# Tuning a nanobody against a CHC2-type zinc finger protein

This site asks a binder to cover nonpolar patches on helices and loops while accommodating the positive and negative charges beside them. It belongs to a CHC2-type zinc finger domain-containing protein from Xanthomonadales, of which the sequence may be one domain. All structures and outcomes here are computed, with none measured in an assay.

Target: MKASLPMNTRQAVASMRGLYGKPRRLPEHWRDRLPDPDAYYRARIPSLGKAHGNGWAQGRCPFHDDGTASLSVNLAHGGWKCFAGCGGGDLVGFHVRVSGLPFTDAVRDLLGVRA

Starting nanobody: EVQLQASGGGLVQAGGSLRLSCAASGRTYSVYQMAWFRQAPGKEREFVTAIRRSDGSTSYTDSVKGRFTISRDNAKNTVYLEMNSLKPEDTAVYYCATTSIVTIKIPTNDEEYQYWGQGTQVTVSS

Structure prediction before any mutation:
């Protein structure tokens, strides 16, 4: 479930802000400590092409059997969307999906605070 | 960027059991698939089993189905391989490996895995 709702007009909403995990355990300003989106996405999606003007790059979506470049990711701010309907969100939302972790744990995972 | 430490190998009699561990450290958020491969002397390295981080899906090579079980402790970034009913044919160096590449199918080719641990020797005597 996505915990953050930045700009989606809608999400698969069932989802977010229960008192899940331990919200007050995230470090202050944790968003500034997330991985660089360019490095993050390119390591996970080798098919990503060059970024266009405002940072968007296209590649094959890893969440469905994608024969075309249905995934778009922003390599500057980390937003992503599959135009075949698999979903979208911010970088943490992508990480929730590939890790299977709840939001707070996914953030901690990205920050390396569990080691 | 990801370091893997495999442990738990040893010498065991046929029919016995062992539990291998593979602990990941470093940029552990890069781990998407974690797999075990093995290599016996004079043979090519072969896929044994893997587990996907996102949903816990598993894949096993046919010769170990029903005898080996892979499991994962997300909190410890550690994967375990329970090996039961061991046979002399299971004798090998066991390697853990991981990849950050997100795929629908669990990859079984060693070229798909980016980070590798040093192996741990498993020897099964008759």
């Amino acid at each position: 479930m996505k915990a953050s709702l930045p700009m989606n007009t809608r999400q698969a909403v069932a989802s977010m802000r229960g008192l899940y995990g331990k919200p007050r355990r995230l470090p202050e300003h944790w968003r500034d400590r997330l991985p660089d989106p360019d490095a993050y996405y390119r390591a996970r999606i080798p098919s990503l092409g060059k970024a266009h003007g405002n940072g968007w790059a296209q590649g094959r979506c890893p969440f469905h059997d994608d024969g075309t470049a249905s995934l778009s990711v922003n390599l500057a701010h980390g937003g992503w969307k599959c135009f075949a309907g698999c979903g979208g969100g911010d970088l943490v939302g992508f990480h929730v999906r590939v890790s299977g972790l709840p939001f707070t744990d996914a953030v901690r995972d990205l920050l390396g605070v569990r080691a | 960027e990801v370091q893997l430490q495999a442990s738990g190998g040893g010498l065991v009699q046929a029919g016995g059991s062992l539990r291998l561990s593979c602990a990941a450290s470093g940029r552990t958020y890069s781990v998407y698939q974690m797999a075990w491969f093995r290599q016996a002397p004079g043979k090519e390295r072969e896929f044994v089993t893997a587990i996907r981080r996102s949903d816990g899906s598993t894949s096993y090579t046919d010769s170990v189905k029903g005898r080996f079980t892979i499991s994962r402790d997300n909190a410890k970034n550690t994967v375990y391989l329970e090996m039961n009913s061991l046979k002399p044919e299971d004798t090998a160096v066991y390697y853990c490996a991981t990849t950050s590449i997100v795929t629908i199918k669990i990859p079984t080719n060693d070229e798909e895995y980016q980070y590798w641990g040093q192996g741990t020797q498993v020897t099964v005597s008759s």

Numbering is sequential along each chain, not by an antibody scheme. Mutations are always in the nanobody, and each round is compared with the current lead, initially the starting design.

## Round 1

The mutations are Y to F at position 29, R to I at position 53 and Q to M at position 114. In CDR1, Y29 rests against target P35, Y40, R44, D109 and L110, with a backbone hydrogen bond to R44. In CDR2, R53 meets target S99 and forms a salt bridge with D109. In CDR3, Q114 grazes target A43.

The set is predicted to be very harmful. No reliable pose emerges, perhaps because isoleucine cannot make the salt bridge.

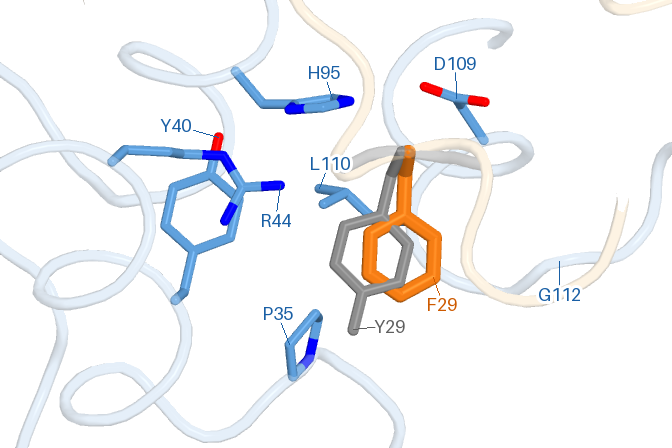
Y to F at position 29, overlaid on the earlier pose near target Y40, R44 and L110, with the old side chain gray, the new orange and the target blue. These views use one predicted model apiece and draw its polar contacts as dashes; the text counts only contacts that most of the models share.

## Round 2

This round tries R to Y at position 53 and S to D at position 100. R53 pairs with target D109, while S100 in CDR3 hydrogen-bonds to the backbone of target A43.

The pair is predicted to be strongly harmful, leaving the pose uncertain. Tyrosine lacks the positive charge, and aspartate may sit poorly beside a backbone carbonyl.

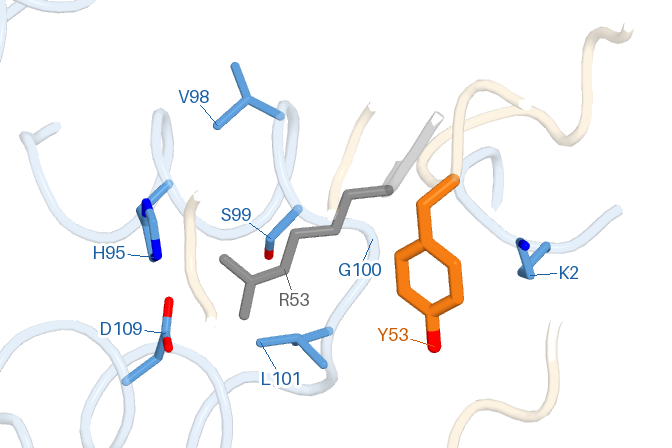
R to Y at position 53, with target S99 and D109.

## Round 3

Y to F at position 32 joins R to Q at position 53 and S to T at position 54. Y32 and S54 both touch target V98, near R53's salt bridge.

Though conservative, the combination is predicted to be very harmful. It yields no dependable placement; glutamine's polarity may be no substitute for a charge.

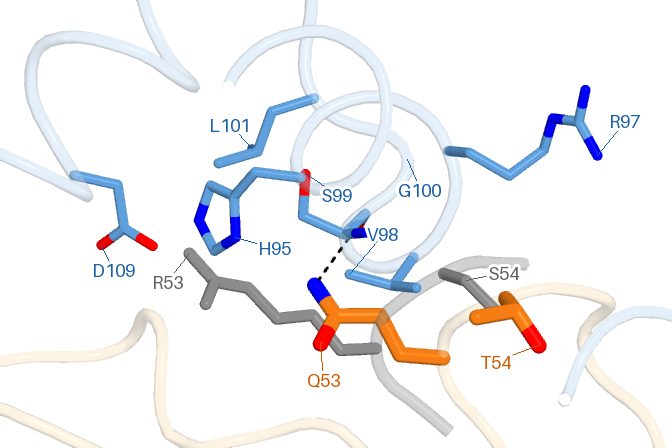
R to Q at position 53 and S to T at position 54, with target V98, S99 and D109.

## Round 4

The mutations are Y to F at position 29, R to F at position 53 and V to I at position 102. Y29 and R53 both reach target D109. V102 lies against target R44, P62 and V98 and hydrogen-bonds to R44, backbone to backbone.

Again the set is predicted to be highly harmful, with no settled pose. Losing R53 is common to every round so far, making it a suspect.

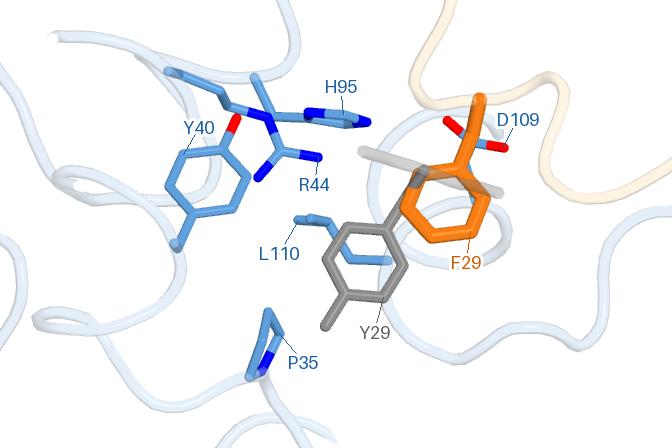
Y to F at position 29, with target Y40, R44 and L110.

## Round 5

CDR3 receives T to D at position 103 and I to P at position 104. T103 brushes target P62, and I104 covers target H64 and D65.

This pair is predicted to be harmful, though less so than earlier sets. The pose is unresolved. Proline may distort the loop, or the new acid may be repelled by target D65.

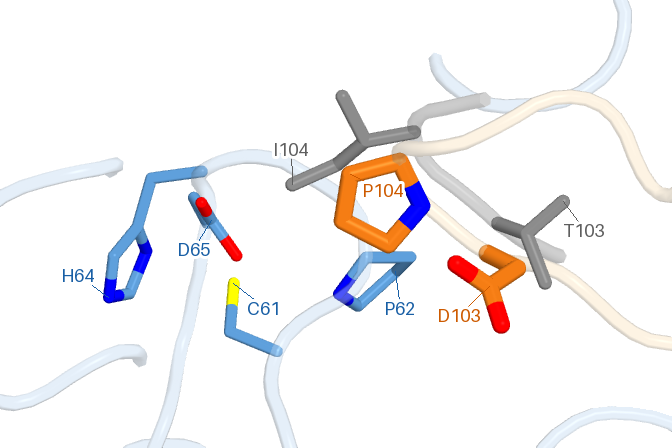
T to D at position 103 and I to P at position 104, with target P62, H64 and D65.

## Round 6

S to W at position 54 comes with T to F at position 103. S54 contacts target V98, while T103 only skims target P62.

The change is predicted to be severely harmful. No trustworthy complex forms, possibly because the rings lack room.

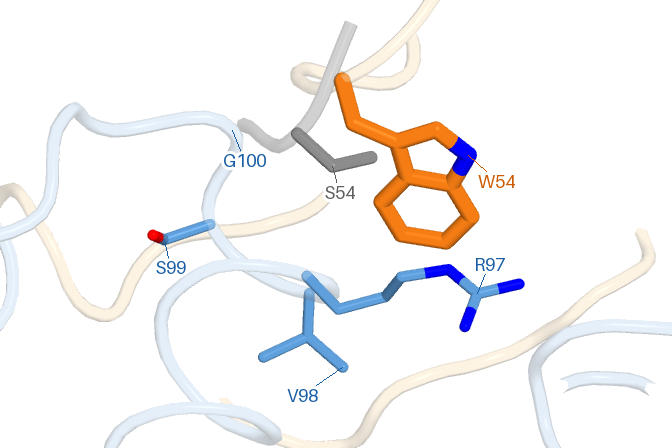
S to W at position 54, with target V98 and S99.

## Round 7

Next are I to N at position 101 and T to Y at position 103. I101 leans on target P46, and T103 sits at the edge of target P62.

Together they are predicted to be very harmful, and the placement is unclear. Asparagine may suit the nonpolar proline ring poorly, though position 103 could also be responsible.

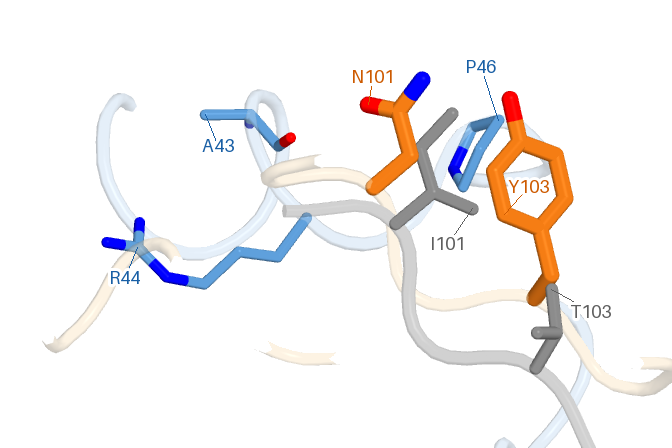
I to N at position 101 and T to Y at position 103, with target A43, R44 and P46.

## Round 8

The mutations are Y to V at position 29, S to W at position 100 and Q to F at position 114. Y29 spans the patch around target Y40 and L110, and both S100 and Q114 border target A43.

The trio is predicted to be strongly harmful. Without a credible pose, crowding near A43 or valine's short reach can only be guesses.

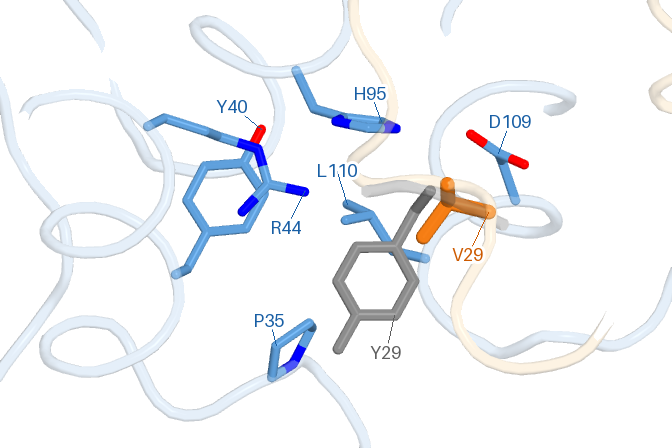
Y to V at position 29, overlaid on the earlier pose near target Y40, R44 and L110.

## Round 9

CDR1 receives Y to L at position 29 and S to D at position 30. Y29 hydrogen-bonds to target R44 through the backbone, while S30 hardly reaches that arginine.

The pair is predicted to be very helpful and becomes the current lead. L29 keeps the hydrogen bond and contacts target D109 and L110, and D30 forms a salt bridge with R44. That charge pair is a plausible cause, although leucine's share cannot be separated.

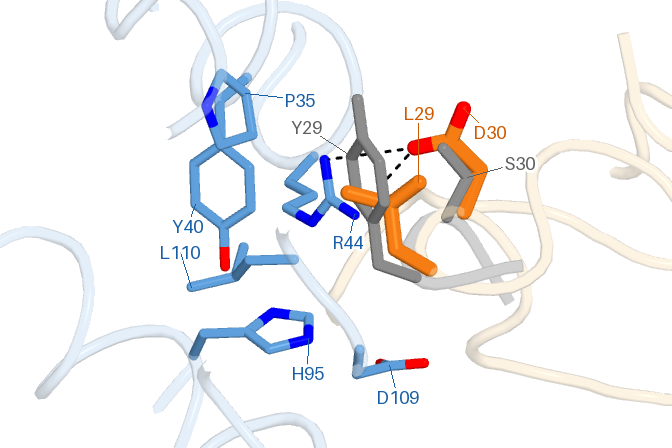
Y to L at position 29 and S to D at position 30, with target R44, D109 and L110.

## Round 10

This round combines L to I at position 29, S to F at position 54 and I to L at position 101. The old residues touch target D109 and L110, V98, and P46, respectively.

The result is predicted to be highly harmful. I29 meets target Y40, R44, H95 and L110 but leaves D109, F54 adds target F63, and L101 stays on P46. Nanobody R27 now approaches target R44, so repulsion may outweigh the added packing.

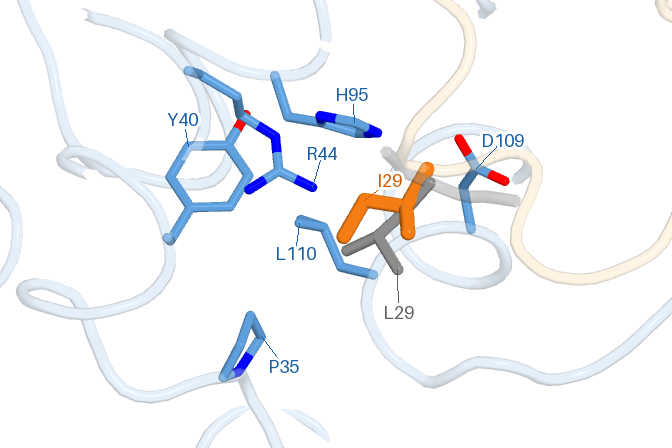
L to I at position 29, with target Y40, R44, H95 and L110.

## Round 11

The mutations are V to I at position 31 and Q to I at position 33. Neither CDR1 residue has a lasting target contact.

They are predicted to be helpful, and both enter the current lead. The isoleucines also make no consistent contact, so the interface does not explain the gain; they might support the loop's shape.

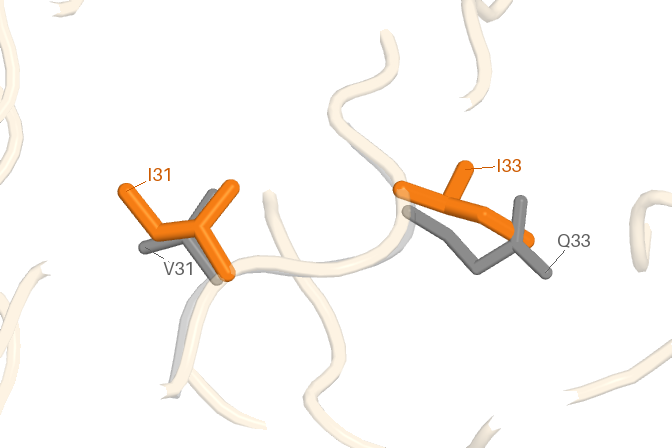
V to I at position 31 and Q to I at position 33, with no target residue near enough to draw.

## Round 12

D to G at position 30 accompanies Y to V at position 32 and I to T at position 101. D30 pairs with target R44, Y32 touches target V98, and I101 meets target P46.

This set is predicted to be very harmful. No firm pose remains, plausibly because a charge pair and nonpolar surface are lost together.

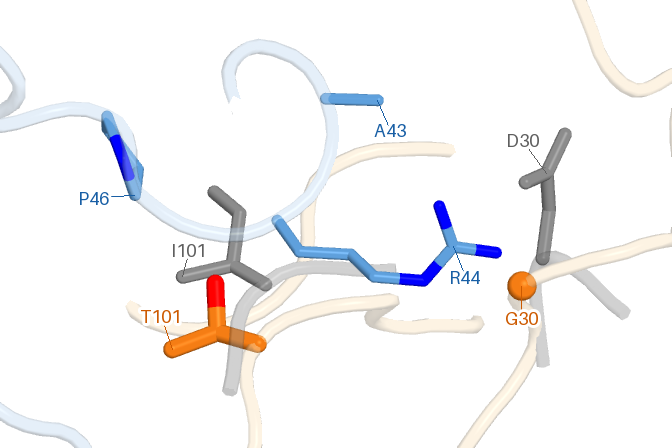
D to G at position 30 and I to T at position 101, with target R44 and P46.

## Round 13

The mutations are S to T at position 54 and I to V at position 104. S54 touches target V98, and in the current lead I104 spans target F63, H64 and D65.

These small changes are predicted to be strongly harmful. T54 adds target S99, but V104 retains only H64, while Y32 loses V98 and R53 loses S99. Valine may be too short, or threonine may displace its neighbors.

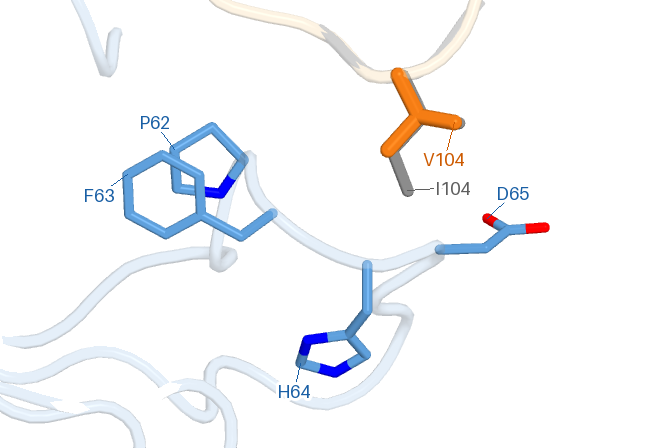
I to V at position 104, with target F63, H64 and D65.

## Round 14

S to N at position 100 is paired with I to Y at position 104. S100 bonds to the backbone of target A43, and I104 covers target F63, H64 and D65.

The pair is predicted to be harmless, about level with the current lead, which stays. N100 only grazes target A43 and R44, Y104 keeps all three partners, and L29 gains a backbone hydrogen bond to target D109. Tyrosine seems able to cover the loop as isoleucine does.

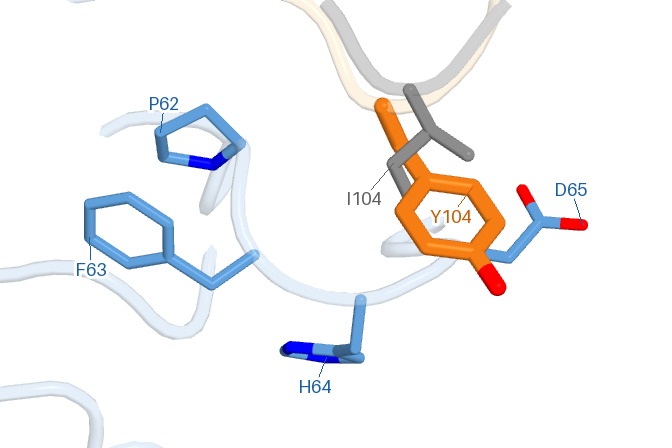
I to Y at position 104, with target F63, H64 and D65.

## Round 15

The mutations are D to E at position 30, R to K at position 53 and Q to Y at position 114. D30 and R53 form salt bridges with target R44 and D109, while Q114 skims target A43.

Although charges are preserved, the set is predicted to be very harmful. Both bridges vanish, and Y114 merely brushes target A43 and P46. S54 trades packing against target V98 for a backbone hydrogen bond and contact with S99, and I104 loses target D65. The bridges probably depend on side-chain geometry as well as charge.

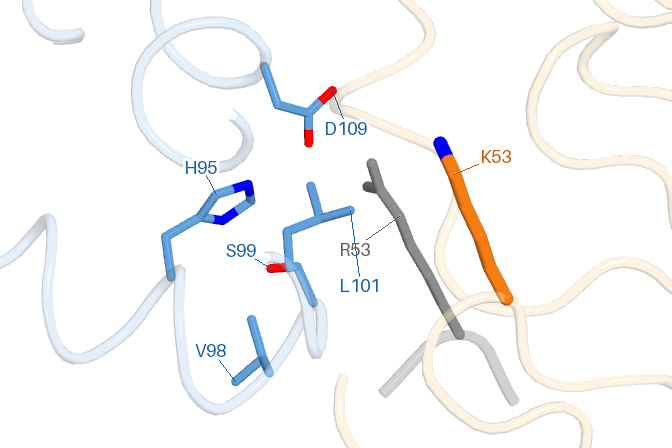
R to K at position 53, with target S99 and D109.

## Round 16

CDR3 receives S to P at position 100, P to L at position 107 and E to L at position 111. S100 hydrogen-bonds to target A43, while the other two make no persistent target contact.

The trio is predicted to be helpful and is carried forward. P100 exchanges the hydrogen bond for packing against A43, and both leucines remain without stable contacts. Proline may stiffen the loop, but no mutation is tested alone.

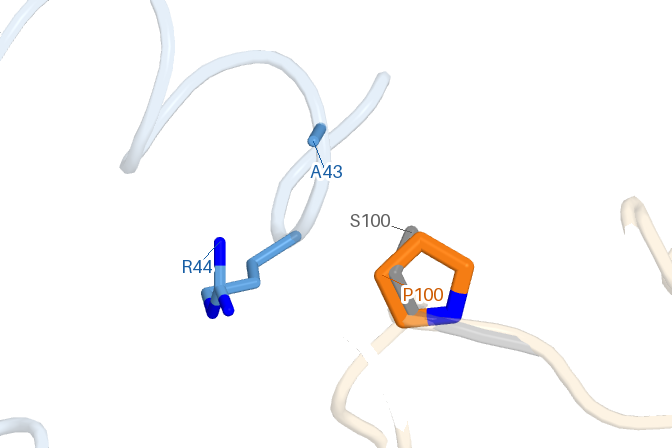
S to P at position 100, with target A43 and R44.

## The resulting design

The best design combines rounds 9, 11 and 16. It is predicted to be far better than the start, with a confidently modelled interface. That model also shows T28 hydrogen-bonding to target D109, L29 touching target Y40, and I104 bonding to target P62 backbone to backbone.

Final nanobody: EVQLQASGGGLVQAGGSLRLSCAASGRTLDIYIMAWFRQAPGKEREFVTAIRRSDGSTSYTDSVKGRFTISRDNAKNTVYLEMNSLKPEDTAVYYCATTPIVTIKILTNDLEYQYWGQGTQVTVSS

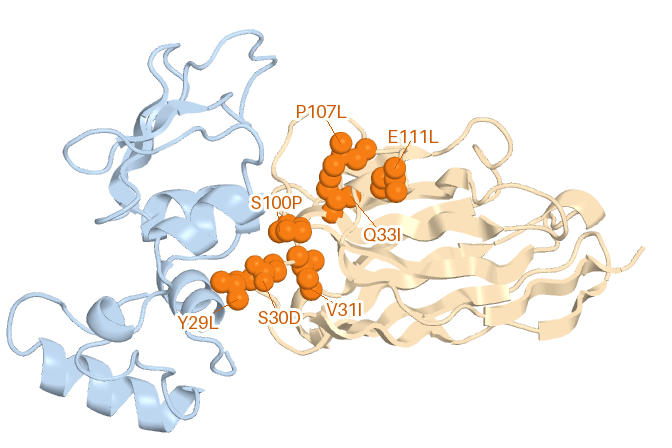
The final complex, with the target pale blue, the nanobody pale orange and side chains that differ from the start as orange spheres.

## What this target wants

The predictions favor two salt bridges: nanobody D30 to target R44, and nanobody R53 to target D109. Backbone hydrogen bonds from positions 29 and 102 also hold R44.

Around these, they favor leucine at 29 against target L110, Y32 and a small serine at 54 beside target V98, proline at 100 against target A43, and isoleucine at 101 on target P46. V102 nestles among target R44, P62 and V98. Position 104 appears to need isoleucine or tyrosine to span target F63 through D65. Isoleucines at 31 and 33 and leucines at 107 and 111 accompany gains without steady contact.

The predictions disfavor replacing either salt-bridge residue, even with the same charge, enlarging 54, shortening 104, or changing I101, T103 or Q114. Since every round changes several residues, these preferences for individual positions remain inferences.